Ranking nanobody variants against Immunity protein 42

The starting design is a 115-residue nanobody modelled against loops and strands of Immunity protein 42 from Bacillales.

Target sequence: MILYFLEPEVSGGHGEYTIYGTEEIATEGISEKVKYLHYEFEGWLGDDLLESTPAFIISSKLGTELENSDFIDYKLEECLITKSDEFIEMYPDKEIPTFRRFIPLGTIEVEEENFKNWSGYHFCLSPKGELVVTQEALDFLNRFSIDNCFITPLTQE

Starting nanobody: QLQLVESGGGLVQAGGSMRLSCAASRNINDLAVGWHRQAPGKQRELVAKIRYELTNYADSVKGRFTISRDNTKNTVYLQMNSLKVEDTAVYYCAAFVFPSSSGYWGQGTQVTVSS

Computed backbone of the complex, before any changes:
Amino acid sequence: MILYFLEPEVSGGHGEYTIYGTEEIATEGISEKVKYLHYEFEGWLGDDLLESTPAFIISSKLGTELENSDFIDYKLEECLITKSDEFIEMYPDKEIPTFRRFIPLGTIEVEEENFKNWSGYHFCLSPKGELVVTQEALDFLNRFSIDNCFITPLTQE
Amino acid sequence: QLQLVESGGGLVQAGGSMRLSCAASRNINDLAVGWHRQAPGKQRELVAKIRYELTNYADSVKGRFTISRDNTKNTVYLQMNSLKVEDTAVYYCAAFVFPSSSGYWGQGTQVTVSS
């Protein structure tokens, strides 16, 4: 069994309107560190899957197709999208599409190029926030722009 | 279009309390709404933010200020307790709507804390 560790394009960071969780994050999973995401774009190379650890966002185009698929092991949530002053200065006319926060529901552990304790889900997060997907999920994502995503094959430990 | 109007500012002695109100022209529960303040000669800072029931605070006001909302009145509140002279500022209510980078801002309300 081969799974894939994804490192998507980093187009920005947590904006000041991001709302963070409390001290009990270890019991609720790494995604709960961020309760409401504000993603502030500083640049964008055009990918439909982006990250700002521990959070991921997907374009609404990708999100709609994901909702129409048979995949069920994720949540989509609204997030606030803004452009930084630097982005506006460098790209004054560049439009950014709508993005939604993407939260994988599967679990897995990653060590170098190996995995263990895979939940059997198509979209997984490690305790460190590493995004790991199946071949089927990767084939789906490849229908969209992920040109700036690093992809590392993982084998079972 | 969103309009925000602050009220409730004024003069208060140190150690006192005051509640600010931010009335919105429509329901804003789904937006991140923030209270910002700007003291003379200082940069504007975000001191409290809310979306639905989620809240966060700047360290300088944590434990003293409480942000809340009344959805029936489209109003967000800032309850300020144990006020200090350092809390003297113009307080602004702000909210963001995608894809705006500048947001919607009220005109501000002055809070003056005297010793």
């Amino acid at each position: 069994m081969i799974l894939y560790f994804l490192e998507p394009e980093v187009s920005g960071g947590h904006g000041e309107y991001t709302i963070y969780g409390t001290e009990e994050i270890a019991t609720e999973g790494i995604s709960e560190k961020v309760k409401y995401l504000h993603y502030e774009f500083e640049g964008w190379l055009g990918d439909d899957l982006l990250e700002s650890t521990p959070a991921f966002i997907i374009s609404s185009k990708l999100g709609t197709e994901l909702e129409n698929s048979d995949f069920i092991d994720y949540k989509l949530e609204e997030c606030l999208i803004t452009k930084s002053d630097e982005f506006i200065e460098m790209y004054p006319d560049k439009e950014i599409p709508t993005f939604r926060r993407f939260i994988p529901l599967g679990t897995i552990e990653v060590e170098e190029e190996n995995f263990k304790n895979w939940s059997g889900y198509h979209f997984c997060l490690s305790p460190k926030g590493e995004l790991v997907v199946t071949q089927e999920a990767l084939d789906f994502l490849n229908r969209f722009s992920i040109d700036n995503c690093f992809i590392t094959p993982l084998t079972q430990e | 279009q969103l309009q925000l109007v602050e009220s409730g500012g004024g003069l208060v002695q140190a150690g006192g309390s005051m509640r600010l109100s931010c009335a919105a022209s429509r329901n804003i529960n789904d937006l991140a709404v923030g209270w910002h303040r700007q003291a003379p000669g200082k940069q504007r800072e975000l001191v409290a933010k809310i979306r639905y029931e989620l809240t966060n605070y700047a360290d300088s006001v944590k434990g003293r200020f409480t942000i809340s909302r009344d959805n029936t009145k489209n109003t967000v509140y800032l309850q300020m307790n144990s006020l200090k002279v350092e809390d003297t500022a113009v307080y602004y209510c702000a909210a963001f709507v995608f894809p705006s980078s500048s947001g919607y801002w009220g005109q501000g309300t002055q809070v003056t804390v005297s010793s």

All structures and binding effects here are computed, not measured. Residues are numbered sequentially along each chain, without an antibody numbering scheme.

The binder gathers Ala32, His36, Leu46, Lys49 and Phe96 around target Tyr17. In CDR2, Lys49 and Asn56 hydrogen-bond to the backbone of that target loop, Leu54 rests against target Ile19 and Lys35, and Arg51 forms a salt bridge with target Glu78. CDR3 reaches the target strand carrying Leu80, Ile81 and Lys83. Each variant is compared with the parent sequence, meaning the best design so far.

Would I regret ordering the replacement of binder glycine 34 to isoleucine? Probably; predicted binding gets far worse. Gly34, in CDR1, only grazes target Tyr17, and with isoleucine the nanobody has no reliable placement. A branched side chain may take up room that the tyrosine needs.

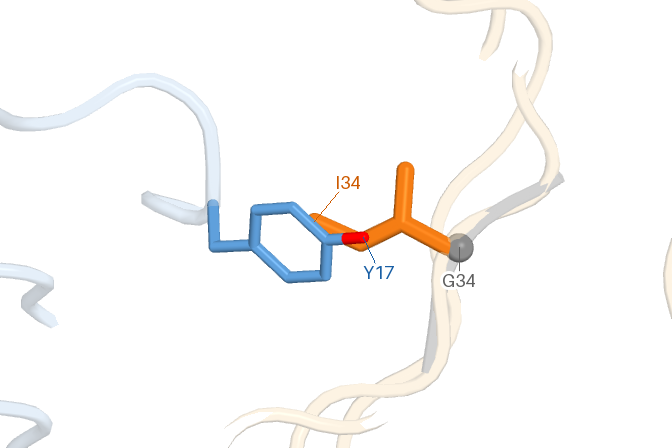
Glycine 34 to isoleucine, overlaid on the parent pose near target Tyr17, with the old residue gray, the new orange and the target's blue. Dashes in these pictures mark polar contacts in a single prediction; the text goes by what most predictions agree on, which may be fewer bonds.

Can I order glycine 34 to histidine without worrying about binding? No, binding is expected to drop sharply. The light touch on target Tyr17 again gives way to an uncertain pose. Since a polar ring fares like a hydrophobic branch, size is the likely problem.

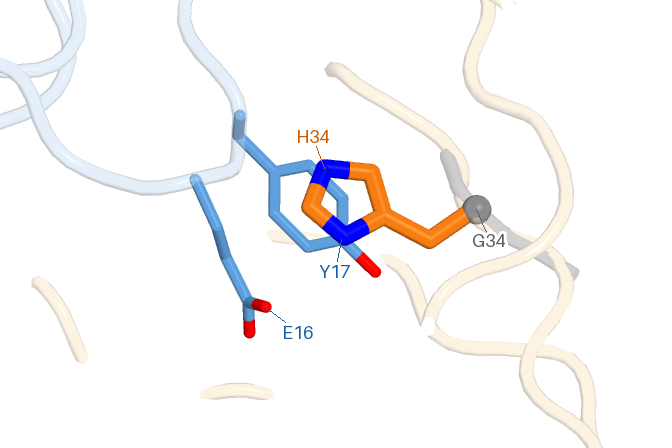
Glycine 34 to histidine, overlaid on the parent pose near target Glu16 and Tyr17.

Is asparagine 56 to methionine a help, a hindrance or neither? A large hindrance, by prediction. Binder Asn56 lies against target Ile19 and hydrogen-bonds to the backbone of target Tyr20. Methionine lacks the amide for that bond, which may be why no convincing complex emerges.

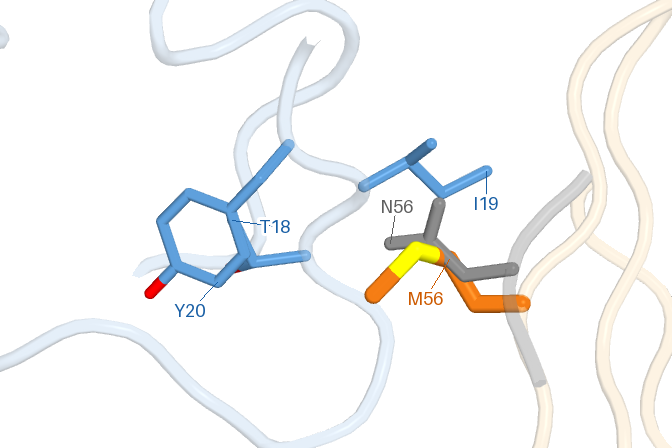
Asparagine 56 to methionine, with target Thr18, Ile19 and Tyr20.

If phenylalanine 98 were changed to serine, would binding suffer? No, predicted binding actually improves. In CDR3, Phe98 leans on target Ile81 and Thr98. Serine instead hydrogen-bonds to the target backbone at Cys79 and Ile81 and contacts Leu80, while binder Pro99 takes up contact with target Thr98. A small hydroxyl seems to suit this accessible backbone better than a bulky ring. This variant becomes the parent sequence.

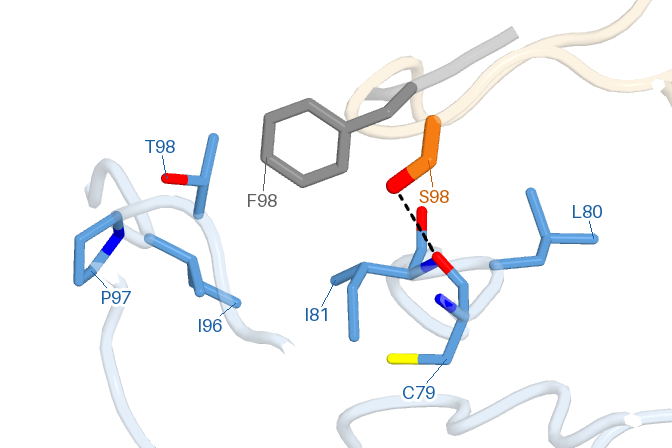
Phenylalanine 98 to serine, with target Cys79, Leu80, Ile81 and Thr98.

Is isoleucine 50 to valine something I'd regret ordering? Probably; modelled binding gets worse. Both side chains at this CDR2 position just brush target Ile19, so the contacts do not explain the loss.

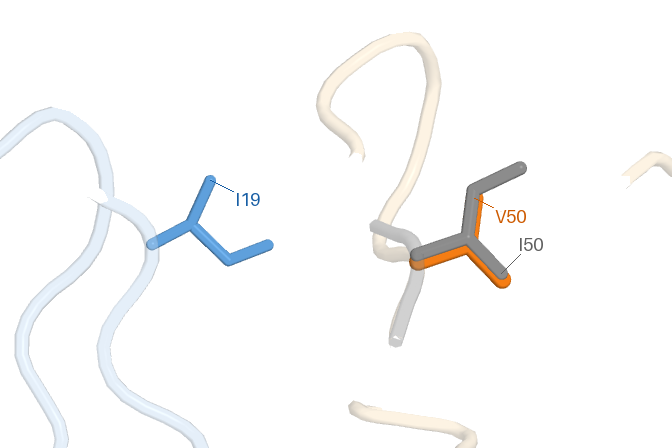
Isoleucine 50 to valine, with target Ile19.

Can I change serine 100 to tyrosine without losing binding? No, predicted binding drops. Binder Ser100 hardly meets target Ile81 and Thr82. Tyrosine lies against target Ile81, Ile96 and Pro97 and hydrogen-bonds to the target backbone from Ile96 to Thr98, and the backbone of binder Gly34 gains a bond to target Tyr17. These gains leave the decline unexplained, a reminder that more contacts need not make a better design.

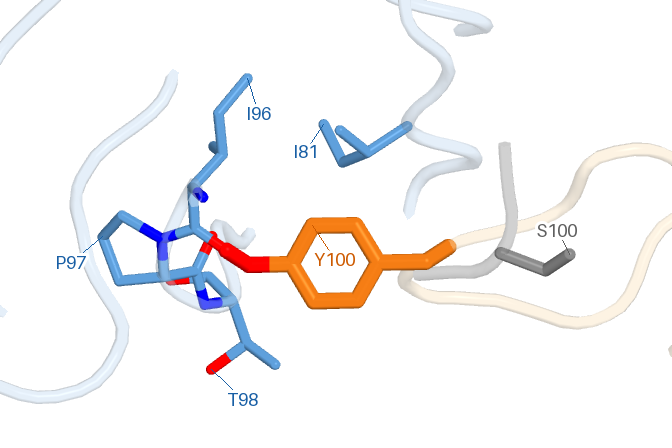
Serine 100 to tyrosine, with target Ile81, Ile96, Pro97 and Thr98.

What is the verdict on alanine 32 to lysine? It is a major hindrance to computed binding. Ala32, in CDR1, nestles against target Tyr17 and Tyr36, whereas the lysine variant cannot be placed with confidence. A long, charged side chain probably fits poorly in this aromatic nook.

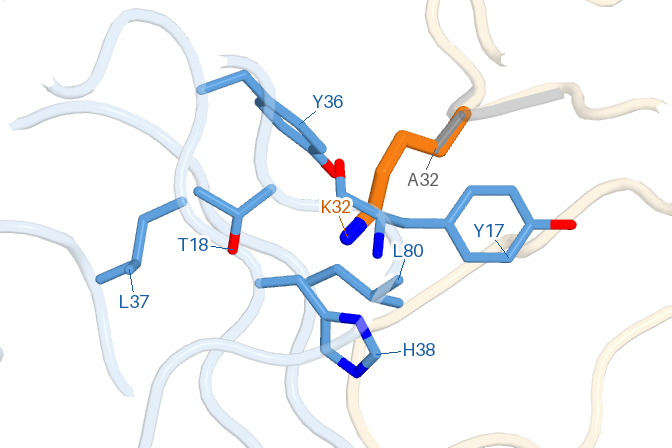
Alanine 32 to lysine, overlaid on the parent pose near target Tyr17, Tyr36, His38 and Leu80.

Would binding suffer on changing leucine 54 to aspartate? Yes, it is predicted to suffer badly. Binder Leu54 contacts target Ile19 and Lys35. Aspartate might look like a partner for the lysine, yet it yields no dependable pose. Setting a short, charged group against isoleucine and the lysine's hydrocarbon stem may cost more than any attraction repays.

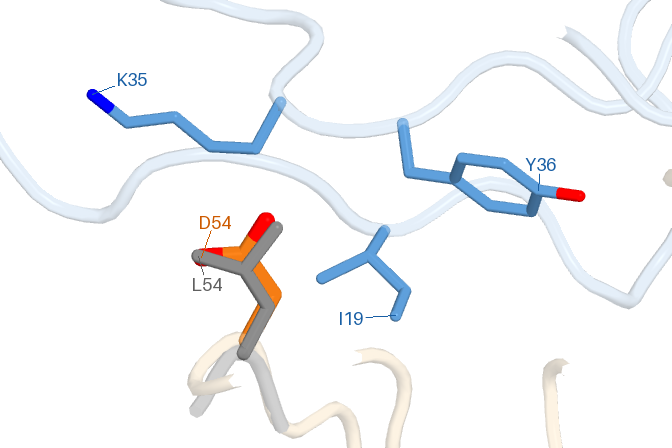
Leucine 54 to aspartate, overlaid on the parent pose near target Ile19, Lys35 and Tyr36.

Would I be sorry to have ordered asparagine 56 to tyrosine? Probably; predicted binding is much worse. The complex becomes uncertain, with no trustworthy contacts in place of those to target Ile19 and Tyr20. Tyrosine can hydrogen-bond, but its hydroxyl presumably sits too far out to stand in for the amide.

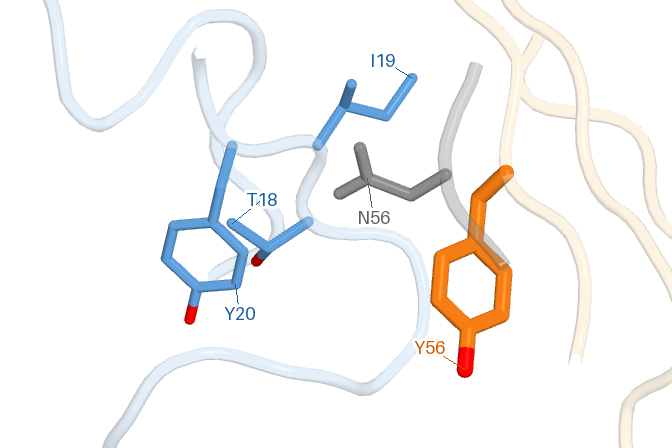
Asparagine 56 to tyrosine, with target Thr18, Ile19 and Tyr20.

Is valine 97 to tyrosine safe to order, binding-wise? No, expected binding falls steeply. Val97, in CDR3, only skims target Leu80, and the variant has no settled pose. So slight a contact explains little, though the larger ring could disturb the shape of the binder loop.

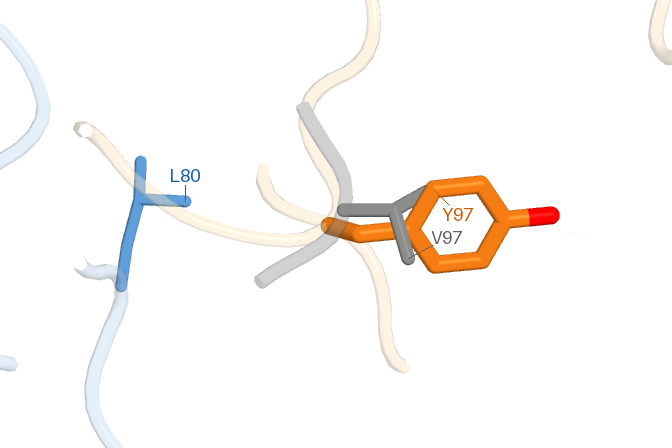
Valine 97 to tyrosine, overlaid on the parent pose near target Leu80.

Does asparagine 56 to leucine help, hinder or do neither? It greatly hinders modelled binding. Leucine is close to asparagine in size and could in principle lie against target Ile19, but no credible complex results. This points to the hydrogen bond with the target's Tyr20 backbone as the feature that matters.

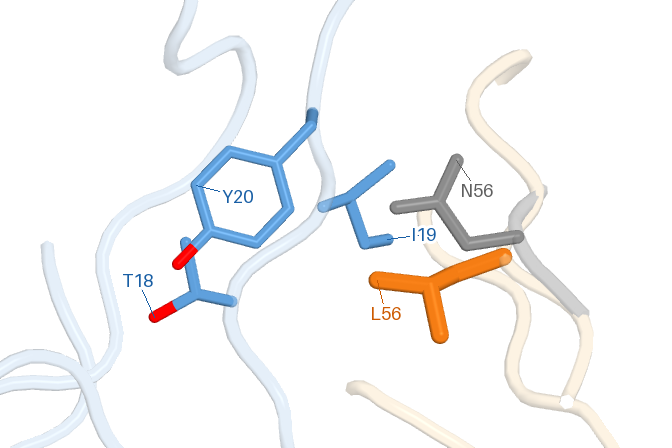
Asparagine 56 to leucine, overlaid on the parent pose near target Thr18, Ile19 and Tyr20.

If asparagine 56 went to phenylalanine, would binding suffer? Yes, the predicted loss is large. The nanobody's position is again unresolved. The ring cannot bond to the backbone of target Tyr20 as the amide does, consistent with a need for a short polar side chain.

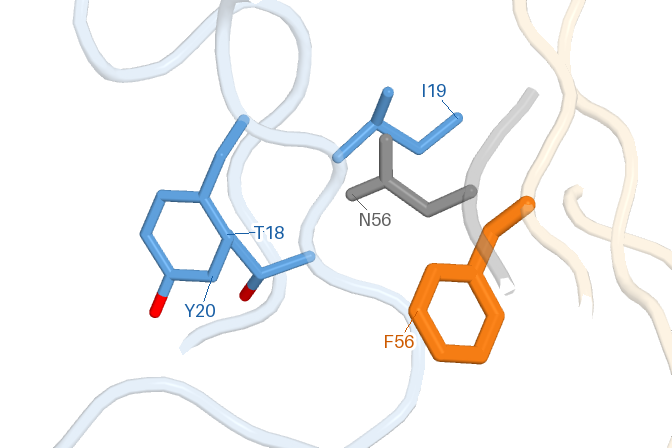
Asparagine 56 to phenylalanine, with target Thr18, Ile19 and Tyr20.

Is alanine 94 to methionine a replacement I'd regret? No, it improves predicted binding. Ala94, at the base of CDR3, scarcely reaches target Tyr17. Methionine settles against that tyrosine, and the binder backbone at both Met94 and Gly34 hydrogen-bonds to it. Binder Phe96 also gains contact with target Thr82. The flexible side chain plausibly fills a gap beside the ring. The parent sequence now carries Met94 along with Ser98.

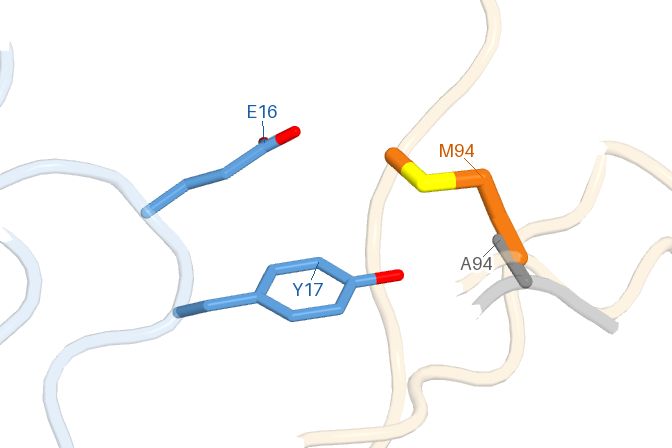
Alanine 94 to methionine, with target Glu16 and Tyr17.

Can I order lysine 49 to methionine and count on keeping binding? No, binding is expected to drop. Methionine still touches target Tyr17 and Ile19 but gives up lysine's hydrogen bonds to the target backbone at Glu16 and Thr18. Binder Asn56 loses its hold on the loop and Gly34 loses its bond, although binder Ser101 gains packing and a hydrogen bond with target Ile81. The lysine's amino group appears to keep the target loop seated.

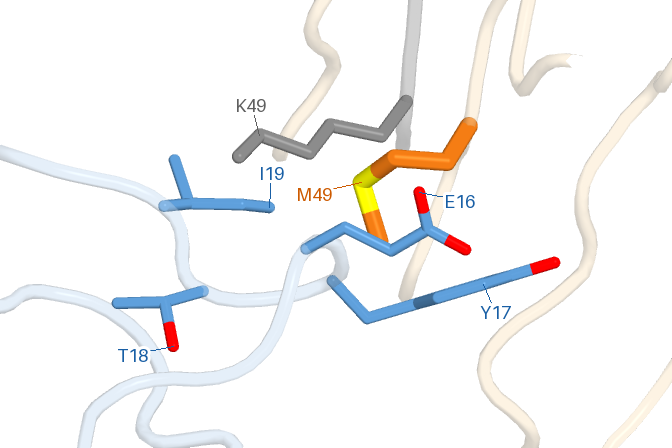
Lysine 49 to methionine, with target Glu16, Tyr17, Thr18 and Ile19.

Could you give a verdict on phenylalanine 96 to threonine? It is a large hindrance in the prediction. Binder Phe96 spans target Tyr17, Leu80 and Thr82, while threonine keeps Tyr17 and Leu80 but misses Thr82. Binder Ala32 also parts from target Tyr36, and Met94 loses its backbone bond to target Tyr17. The broad ring probably braces the binder across both loop and strand.

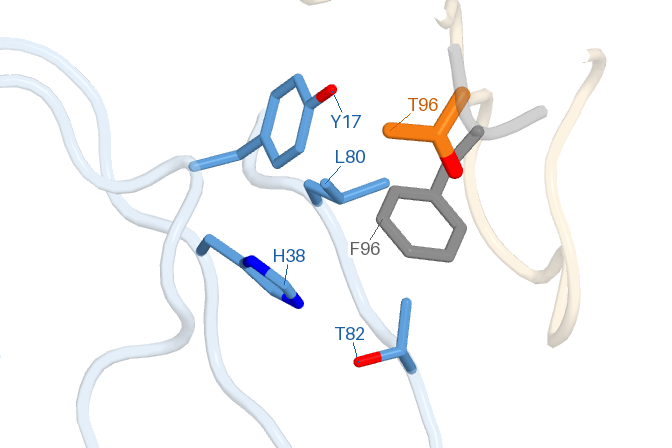
Phenylalanine 96 to threonine, with target Tyr17, His38, Leu80 and Thr82.

Would changing leucine 54 to tyrosine hurt binding? No, predicted binding holds about steady. Tyrosine keeps the contact with target Lys35 but not Ile19. Binder Ser101 gains a bond to the backbone of target Ile81, while binder Asp30 comes near the like-charged target Glu78. These shifts may roughly cancel, and the parent sequence keeps its leucine.

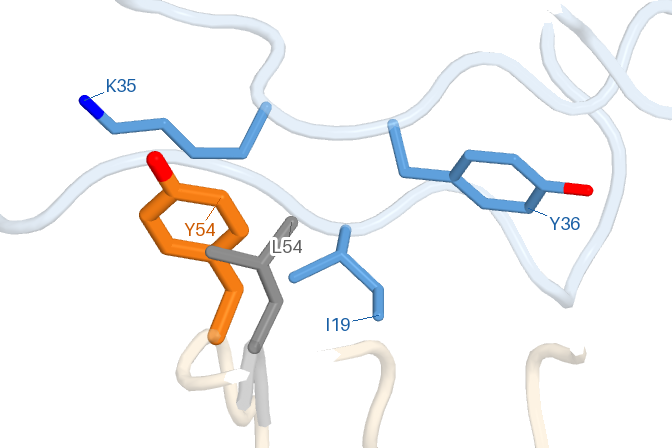
Leucine 54 to tyrosine, with target Ile19, Lys35 and Tyr36.

Would I regret ordering methionine 94 to tryptophan? Probably; computed binding gets far worse. Binder Met94 fits against target Tyr17, but tryptophan leaves the complex without a reliable arrangement. Its rigid double ring likely overfills the space.

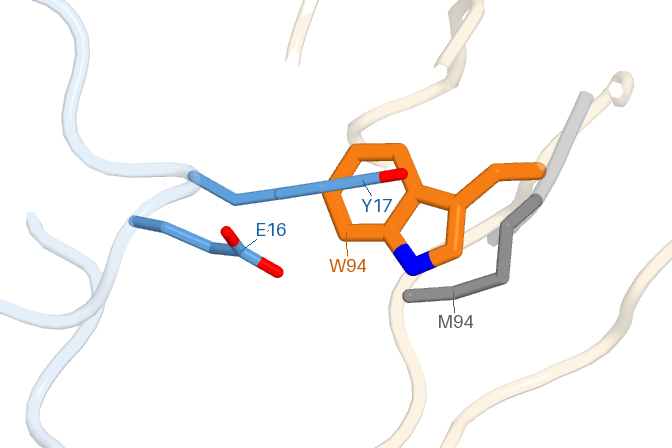
Methionine 94 to tryptophan, overlaid on the parent pose near target Glu16 and Tyr17.

Can I order methionine 94 to valine without worry? No, predicted binding drops greatly. Valine makes only glancing contact with target Tyr17, which loses its bonds to the binder backbone at positions 94 and 34 and its packing with binder His36. Valine seems too short to support the tyrosine, much as alanine does.

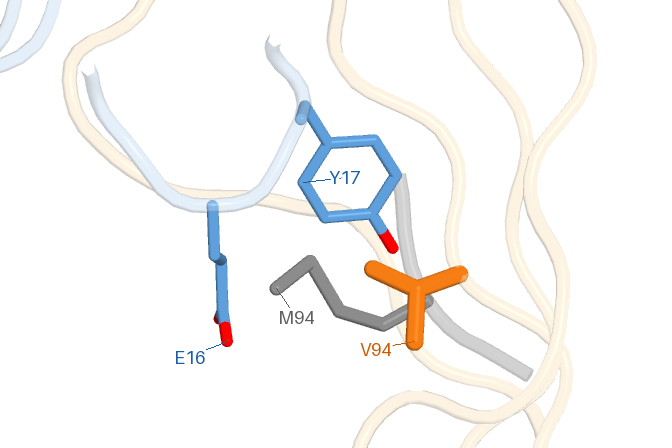
Methionine 94 to valine, with target Glu16 and Tyr17.

The best design in the series combines phenylalanine 98 to serine with alanine 94 to methionine. Its predicted binding is far better than that of the start, and its interface is modelled with confidence.

Final nanobody: QLQLVESGGGLVQAGGSMRLSCAASRNINDLAVGWHRQAPGKQRELVAKIRYELTNYADSVKGRFTISRDNTKNTVYLQMNSLKVEDTAVYYCMAFVSPSSSGYWGQGTQVTVSS

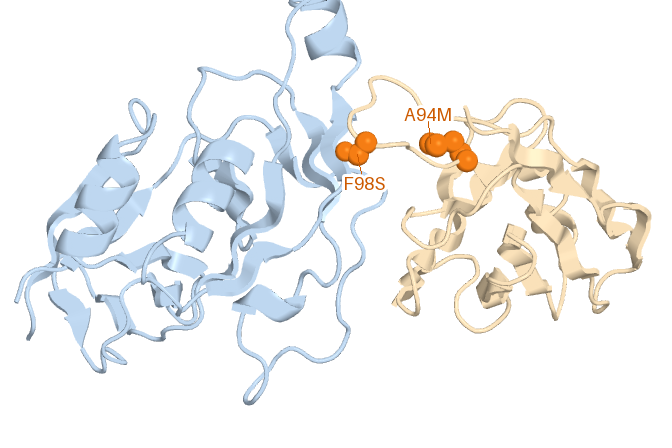
The whole final complex, with the target pale blue, the binder pale orange and the side chains that differ from the start as orange spheres.

The predictions favor a binder that encloses target Tyr17 without crowding it. That means small residues at binder positions 32 and 34, a long, flexible methionine at 94, and a phenylalanine at 96 that also reaches target Leu80 and Thr82. Binder His36 and Leu46 complete the enclosure and Arg51 pairs with target Glu78, though no variant tests these three.

Around this core, the predictions favor polar side chains that reach the target's backbone: binder Lys49 for target Glu16 and Thr18, Asn56 for target Tyr20, and Ser98 for target Ile81. Binder position 54 accepts leucine or tyrosine but not aspartate. The binder replacements to avoid are added bulk at 32 and 34, short or oversized side chains at 94, a small one at 96, and hydrophobic or aromatic substitutes for the hydrogen-bonding residues at 49, 56 and 98. Valine at 50 and tyrosine at 97 or 100 also lower predicted binding, for reasons the contacts leave open.